Interviewer: The target is a bacterial bAvd-like domain-containing protein: MCAKVYPHQNFYAKSKQTAHDTPLFRATYKLYLAWYRHCQIIPKKDRFAIGQKTENLLLEIMTLVVAAYHTKDASRKREILFQINLKSESVKILFRLAKDVRAIEQQHYIDYESRLQEIGKMIGGWIRQTQSSSIG

The starting nanobody, numbered sequentially along its chain: EVQLVESGGGLVQPGRSLTLSCAASGFTSDDNVMGWYRQAPGKQRELVAAIVDFWDYYADSVKGRFTISRDNAKNSIYLQMNSLRPEDTALYYCARADPGDYIDIAGYWGQGTQVTVSS

Here is the predicted structure of the unmutated complex.
Amino acid sequence: MCAKVYPHQNFYAKSKQTAHDTPLFRATYKLYLAWYRHCQIIPKKDRFAIGQKTENLLLEIMTLVVAAYHTKDASRKREILFQINLKSESVKILFRLAKDVRAIEQQHYIDYESRLQEIGKMIGGWIRQTQSSSIG
Amino acid sequence: EVQLVESGGGLVQPGRSLTLSCAASGFTSDDNVMGWYRQAPGKQRELVAAIVDFWDYYADSVKGRFTISRDNAKNSIYLQMNSLRPEDTALYYCARADPGDYIDIAGYWGQGTQVTVSS
């Protein structure tokens, strides 16, 4: 008769972490949802240009975050993070344009800019993390 | 049965104010885009204001004078119209889009409420 061992009942309490659990992914996802909803009411001319371009860039950023999360090589990961940073700068420009052409109001722009600044901090922190690893 | 019922239109003098109301009933979702359109005699219907969540939009011709608001508990939207001008004279329609749709492809419309601004 096998031994009466009851292993493992409490050993999996820690949940599996995924790319979707990272703060950068979550912040970008929430920003996309906010912009998606906002675009339902802005003029068609601005949706087709500024609105759609911004949505696409945010989707690309989310895809690249997943890729960076799964990349083990520090140099390759940094290349992906630099692409994310460039696209984030493009989104910043598009939000400013949306305000300047009056597709969104100043208070909307301030909210979006604040969210992008937090995203930028996360990108920068992650880049520094990959540089520290490669030094050691 | 789904319905949109506008109220609050009327005849007013220039410079005065009106509040339009639109009560929605029979809808199963409360997160749809809603808005106000108007159609003046001989002109095409135009979007005046729209609202989704906390975001709002106004046509340039009414910006600063009109305010759209929404009361989800009452399934209603409102249009506060201040500093009314003769060119605001029109039949005002409440509109609602299906989930995920833009206001300019709204699938549901009210019968309209007349606003007339004249001396």
């Amino acid at each position: 008769m096998c031994a009466k061992v009851y292993p493992h009942q409490n050993f999996y309490a820690k949940s599996k972490q995924t790319a979707h659990d990272t703060p950068l992914f979550r912040a970008t996802y929430k920003l996309y949802l906010a912009w998606y909803r906002h675009c339902q009411i802005i003029p068609k001319k601005d949706r087709f240009a500024i609105g759609q371009k911004t949505e696409n860039l945010l989707l690309e950023i989310m895809t690249l975050v997943v890729a960076a999360y799964h990349t083990k090589d520090a140099s390759r990961k940094r290349e992906i993070l630099f692409q994310i940073n460039l696209k984030s700068e493009s989104v910043k420009i598009l939000f400013r344009l949306a305000k300047d052409v009056r597709a969104i109001e100043q208070q909307h722009y301030i909210d979006y800019e604040s969210r992008l600044q937090e995203i930028g901090k996360m990108i920068g922190g992650w880049i520094r993390q990959t540089q520290s690893s490669s030094i050691g | 049965e789904v319905q949109l019922v506008e109220s609050g239109g009327g005849l007013v003098q220039p410079g005065r104010s009106l509040t339009l109301s639109c009560a929605a009933s029979g809808f199963t979702s409360d997160d749809n885009v809603m808005g106000w359109y108007r159609q003046a005699p001989g002109k095409q219907r135009e979007l005046v204001a729209a609202i989704v969540d906390f975001w709002d939009y106004y046509a340039d011709s009414v910006k600063g004078r009109f305010t759209i608001s929404r009361d989800n508990a009452k399934n209603s939207i409102y249009l506060q119209m201040n500093s009314l001008r003769p060119e605001d004279t029109a039949l005002y329609y409440c509109a609602r889009a299906d989930p995920g749709d833009y206001i300019d492809i709204a699938g549901y419309w009210g019968q309209g409420t007349q606003v007339t601004v004249s001396s």

Designer: Every structure and binding outcome here is computed rather than measured.

Interviewer: The first round is Tyr57→Val in the binder's CDR2, where the tyrosine rests against target Ile41 and Pro43. Does the swap gain affinity?

Designer: No, predicted affinity falls, so the start remains the parent, the design we build on. The variant has no reliable pose, but valine is probably too short to cover that patch.

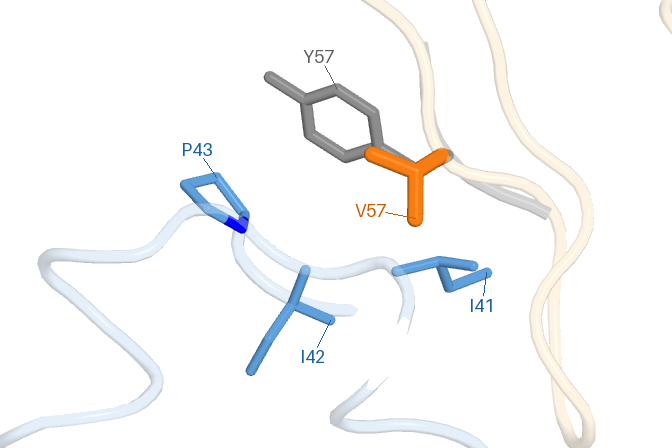
Tyr57→Val overlaid on the parent's pose, with the old side chain gray, the new one orange, and target Ile41, Ile42 and Pro43 blue. Only one of the repeated predictions is pictured each time, with dashes for its possible hydrogen bonds; only those that persist from model to model count as bonds in the text.

Interviewer: Next come Val52→Asp in CDR2 and Tyr102→Leu in CDR3. The valine touches target Arg37 and Ile41, the tyrosine target Cys39, Gln40 and Arg47. Which way does affinity move?

Designer: Downward in the prediction, and the parent stays. No trustworthy pose emerges. Burying a charge or losing the ring could each hurt, and this pair cannot separate them.

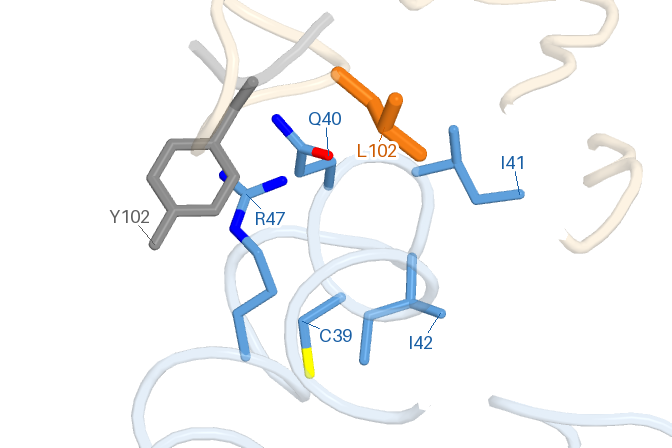
Tyr102→Leu overlaid on the parent's pose, near target Cys39, Gln40 and Arg47.

Interviewer: Back to the tyrosine over target Ile41 and Pro43. Is binding up, down or flat after Tyr57→Arg?

Designer: Far up, as modelled, and this becomes the parent. Arginine lies along target Ile41, Ile42 and Pro43 and hydrogen-bonds to the Ile41 backbone. Its long stem likely preserves the packing while its tip adds a polar anchor. Elsewhere, binder Asp60 gains a salt bridge to target Arg102, while binder Asp31 loses a backbone hydrogen bond with target Arg37.

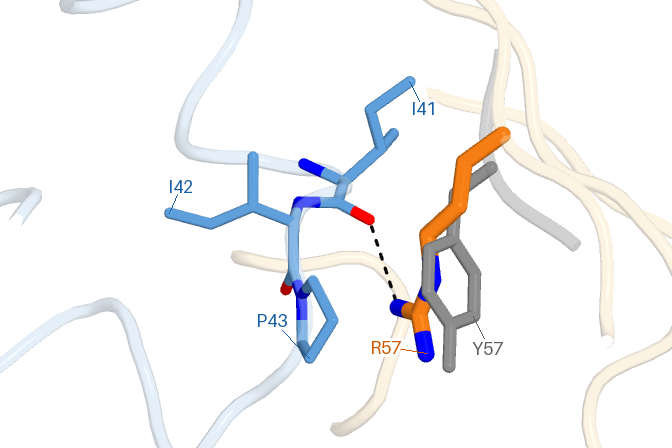
Tyr57→Arg beside target Ile41, Ile42 and Pro43.

Interviewer: In CDR2, Trp55 sits against target Ala34, His38, His108 and Tyr112. Does Trp55→Tyr do anything to binding?

Designer: Yes, it strengthens predicted binding and is carried forward. Tyrosine keeps all those partners except Tyr112, and binder Asp56 and Tyr58 gain backbone hydrogen bonds to target His108 and Glu105, respectively. The smaller ring may let the loop settle closer against the helices.

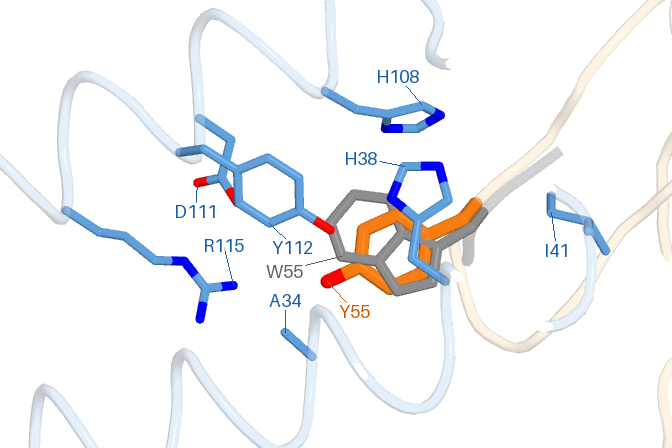
Trp55→Tyr among target Ala34, His38, His108 and Tyr112.

Interviewer: Now Tyr58→Glu with Asp104→Asn. Besides its backbone bond, the tyrosine leans on target Glu105, while the CDR3 aspartate forms a salt bridge with target Arg47. Is this a gain?

Designer: No, computed affinity drops sharply, and neither swap is kept. With no dependable pose, I can only suggest repulsion between the new glutamate and target Glu105, or loss of the salt bridge.

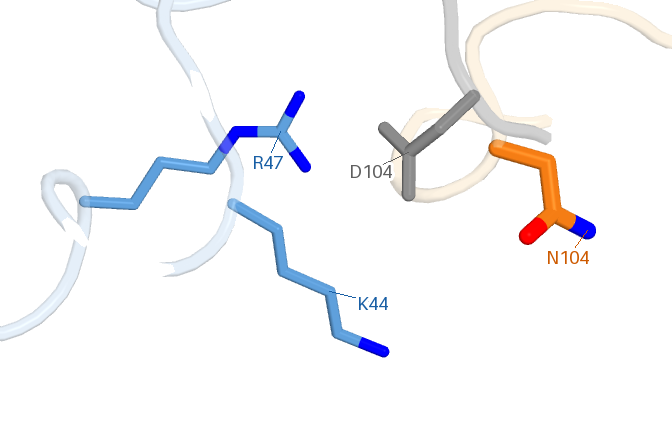
Asp104→Asn overlaid on the parent's pose, near target Lys44 and Arg47.

Interviewer: Where does affinity go with Asp56→Thr and Asp104→Phe? The first aspartate bonds to target His108 through both backbone and side chain, and the second pairs with target Arg47.

Designer: The prediction stays about level, so the parent stands. Threonine keeps only the backbone bond, and phenylalanine spreads over target Pro43, Lys44, Arg47 and Phe48. Binder Asn32 and Tyr102 gain hydrogen bonds to target Arg37 and Arg47, respectively, while binder Asp53 loses its packing against that Arg37. Gains may offset losses. The charge at binder position 104 looks replaceable, which casts some suspicion on Tyr58→Glu in the previous round.

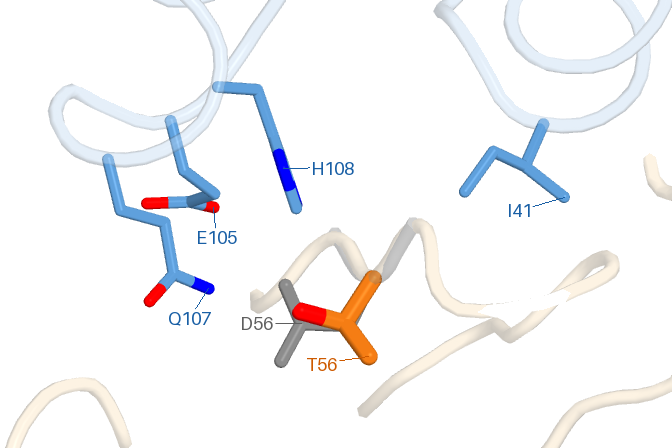
Asp56→Thr near target Glu105, Gln107 and His108.

Interviewer: Take Ile51→Met with Ile103→Asn. Binder Ile51 only grazes target Ile41, whereas binder Ile103 presses against it and shares a backbone-to-backbone hydrogen bond with target Gln40. Up, down or flat?

Designer: Far down, by prediction, so both are dropped. The binder cannot be placed confidently. Polar asparagine may suit target Ile41 poorly, though neither swap is isolated here.

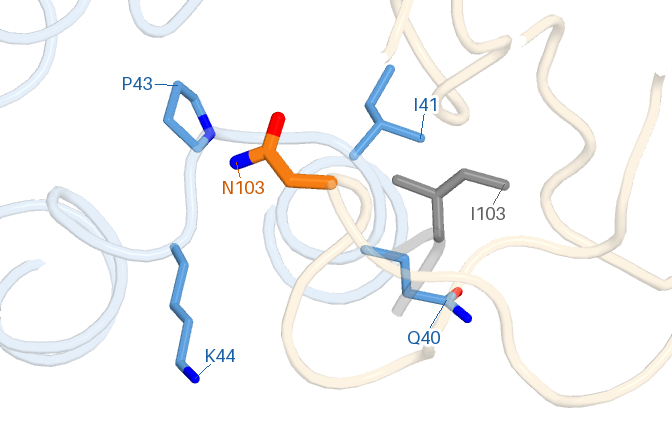
Ile103→Asn overlaid on the parent's pose, near target Gln40, Ile41, Pro43 and Lys44.

Interviewer: Tyr102→Asp replaces the ring lying against target Cys39, Gln40 and Arg47. Does that affect binding?

Designer: Yes, modelled binding weakens greatly, and we keep the parent. Aspartate still touches target Gln40 and makes a salt bridge with Arg47, but loses Cys39. The pose shifts, and binder Asp56 and Tyr58 lose their hydrogen bonds to target His108 and Glu105. The ring seems to hold the binder's orientation in a way a charge pair cannot.

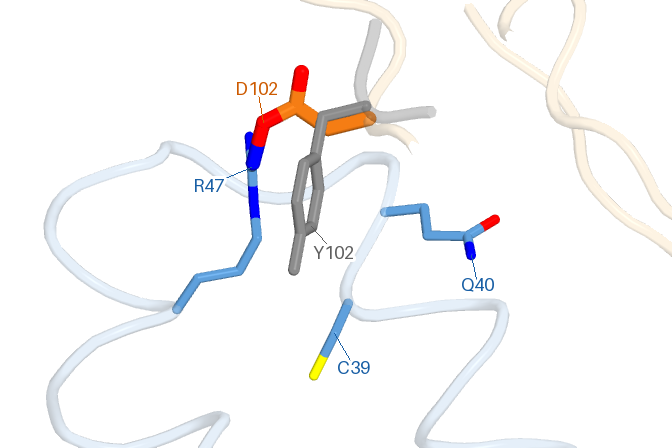
Tyr102→Asp beside target Cys39, Gln40 and Arg47.

Interviewer: Do Phe54→Ser and Ile105→Asp raise affinity? The CDR2 phenylalanine just brushes target His108, and the CDR3 isoleucine has no consistent partner.

Designer: Yes, predicted affinity improves, giving a new parent. Serine remains marginal at target His108, while the aspartate forms a salt bridge with target Arg47. That bridge may help, as may removing exposed greasy side chains, so the credit belongs to the pair.

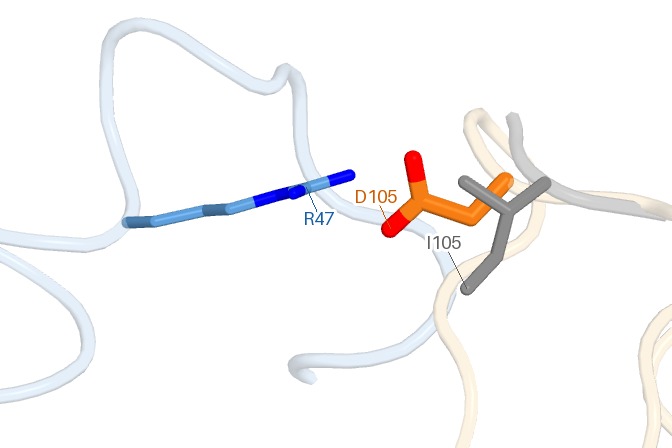
Ile105→Asp beside target Arg47.

Interviewer: Binder Ala50 nestles against target Ile41, and binder Pro99 lightly touches target Gln40. Which direction does affinity take with Ala50→Leu and Pro99→Leu?

Designer: Downward, as computed, leaving the parent in place. Leu50 still meets target Ile41, and Leu99 skims target Arg37 and Gln40. But binder Ile103 loses its backbone bond and packing, and binder Asp105 its salt bridge. Added bulk at either site may displace CDR3.

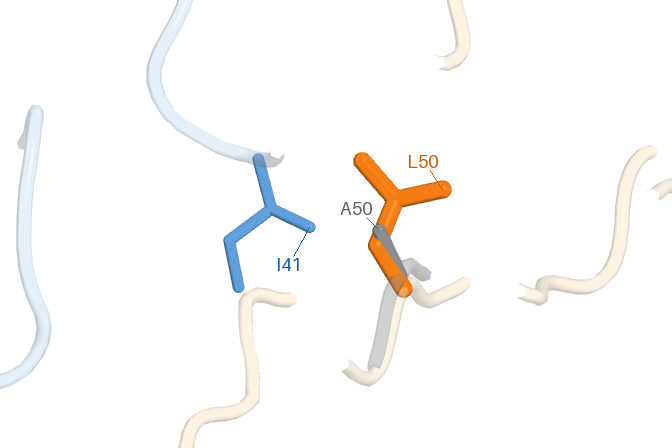
Ala50→Leu beside target Ile41.

Interviewer: Val52→Thr changes the valine against target Arg37 and Ile41. Is binding up, down or flat?

Designer: Down steeply in the prediction, so valine stays. Threonine keeps target Ile41, but both it and binder Asp53 lose their packing against target Arg37. Since the two side chains are similar in shape, polarity is the likely problem, consistent with the earlier pair containing Val52→Asp.

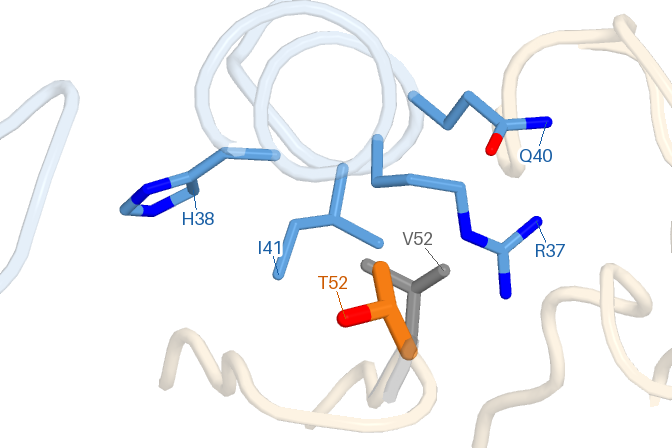
Val52→Thr among target Arg37, His38, Gln40 and Ile41.

Interviewer: In this parent, binder Asp56 hydrogen-bonds to target Gln107 and His108, with a backbone bond to the latter too. Does Asp56→Tyr do anything?

Designer: Not really; it is predicted to be neutral and is not adopted. Tyrosine keeps the backbone bond and the bond to target Gln107, and lies against target Glu105 and His108. The backbone bond survives with aspartate, threonine or tyrosine, which may explain the tolerance.

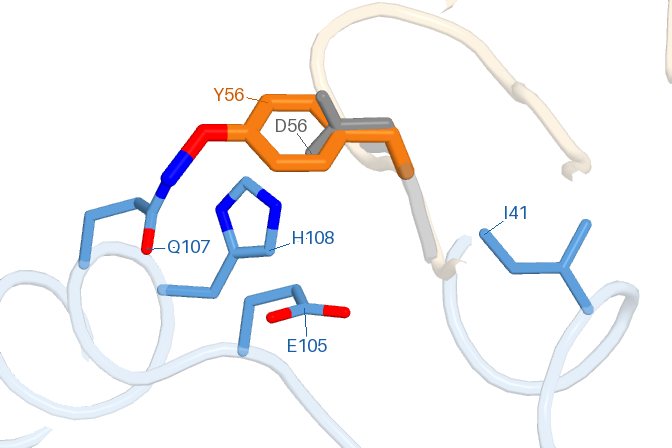
Asp56→Tyr near target Glu105, Gln107 and His108.

Interviewer: In CDR1, Asn32 hardly reaches target Arg37. Is Asn32→Asp a gain in affinity?

Designer: No, expected affinity is about unchanged, and the parent holds. The aspartate also stays at the fringe of target Arg37, probably too loosely placed for the opposite charges to matter.

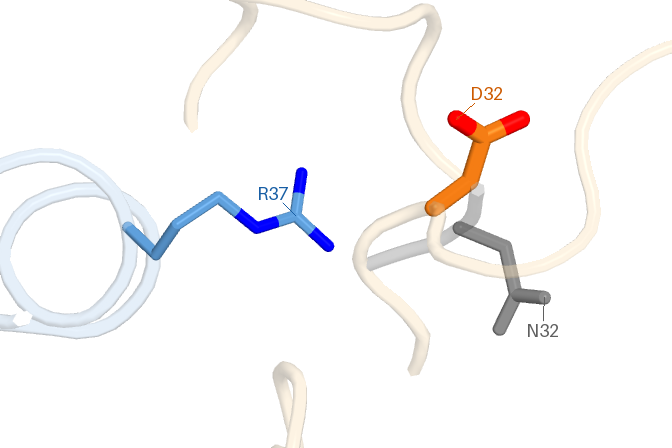
Asn32→Asp near target Arg37.

Interviewer: Now Ile51→Met comes with Gly100→His. The old residues make only glancing contact with target Ile41 and Gln40, respectively. Which way does affinity move?

Designer: Essentially nowhere, as modelled, so neither is kept. Methionine stays peripheral, and histidine grazes target Tyr36 and Gln40. Binder Pro99 gains backbone hydrogen bonds to target Arg37 and Gln40, perhaps balancing a lost salt bridge from binder Asp105. Methionine being tolerated here points to Ile103→Asn as the likelier cause of the earlier drop.

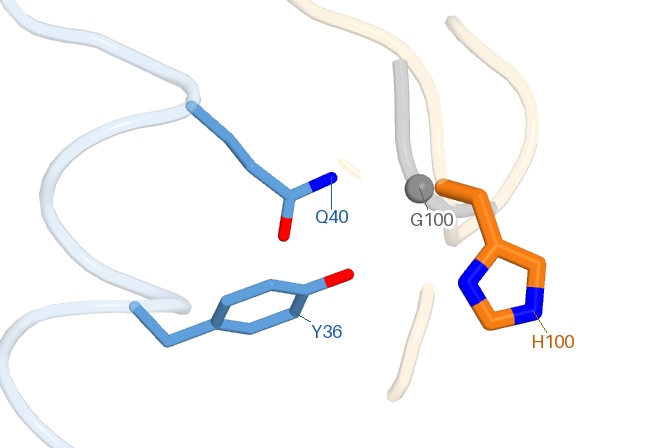
Gly100→His near target Tyr36 and Gln40.

Interviewer: Arg57→Phe replaces the arginine that spans target Ile41, Ile42 and Pro43 and bonds to the backbone there. Up, down or flat?

Designer: Predicted binding is down, and arginine stays. Phenylalanine covers target Ile41 and Pro43 but misses Ile42 and cannot make the hydrogen bond. Binder Asp105 also loses its salt bridge. This site appears to reward reach combined with a well-placed donor.

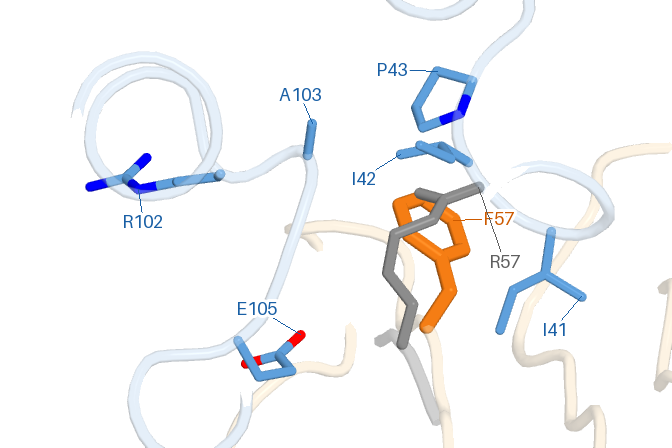
Arg57→Phe beside target Ile41, Ile42 and Pro43.

Interviewer: Which design ranks best overall?

Designer: The one carrying Phe54→Ser, Trp55→Tyr, Tyr57→Arg and Ile105→Asp. Its predicted binding is far better than the start's, with a confidently modelled interface.

Its sequence is: EVQLVESGGGLVQPGRSLTLSCAASGFTSDDNVMGWYRQAPGKQRELVAAIVDSYDRYADSVKGRFTISRDNAKNSIYLQMNSLRPEDTALYYCARADPGDYIDDAGYWGQGTQVTVSS

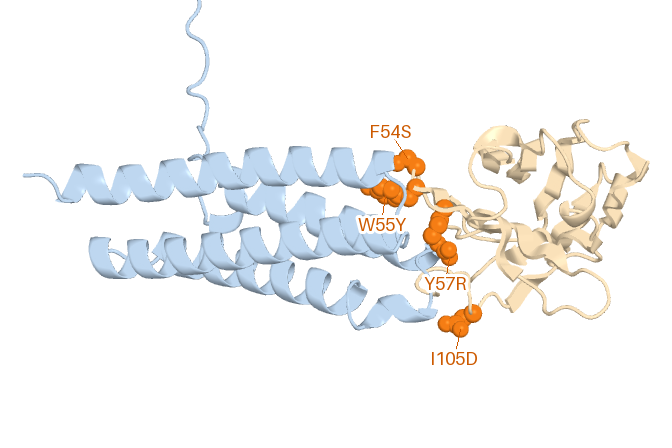
The final complex, with the target pale blue, the binder pale orange and side chains that differ from the start as orange spheres.

Interviewer: What does this target want from a binder?

Designer: The predictions favor a nonpolar surround for target Ile41, formed by binder Ala50, Val52 and Ile103, with Arg57 reaching along the adjoining loop and bonding to the backbone. They favor tyrosine at binder position 102, against target Cys39, Gln40 and Arg47, and tyrosine over tryptophan at 55. Backbone hydrogen bonds tie CDR3 to target Gln40 and CDR2 to target Glu105 and His108. Around that core, binder aspartates meet target Arg37, Arg47 and Arg102, though positions 56 and 104 appear to accept other side chains.

They disfavor polarity at binder position 52, a short or purely hydrophobic residue at 57, and trading the ring at 102 for an acid, even one that makes a salt bridge. Less certainly, because those swaps come in pairs, they argue against polarity at 103, an acid at 58 and extra bulk at 50 or 99.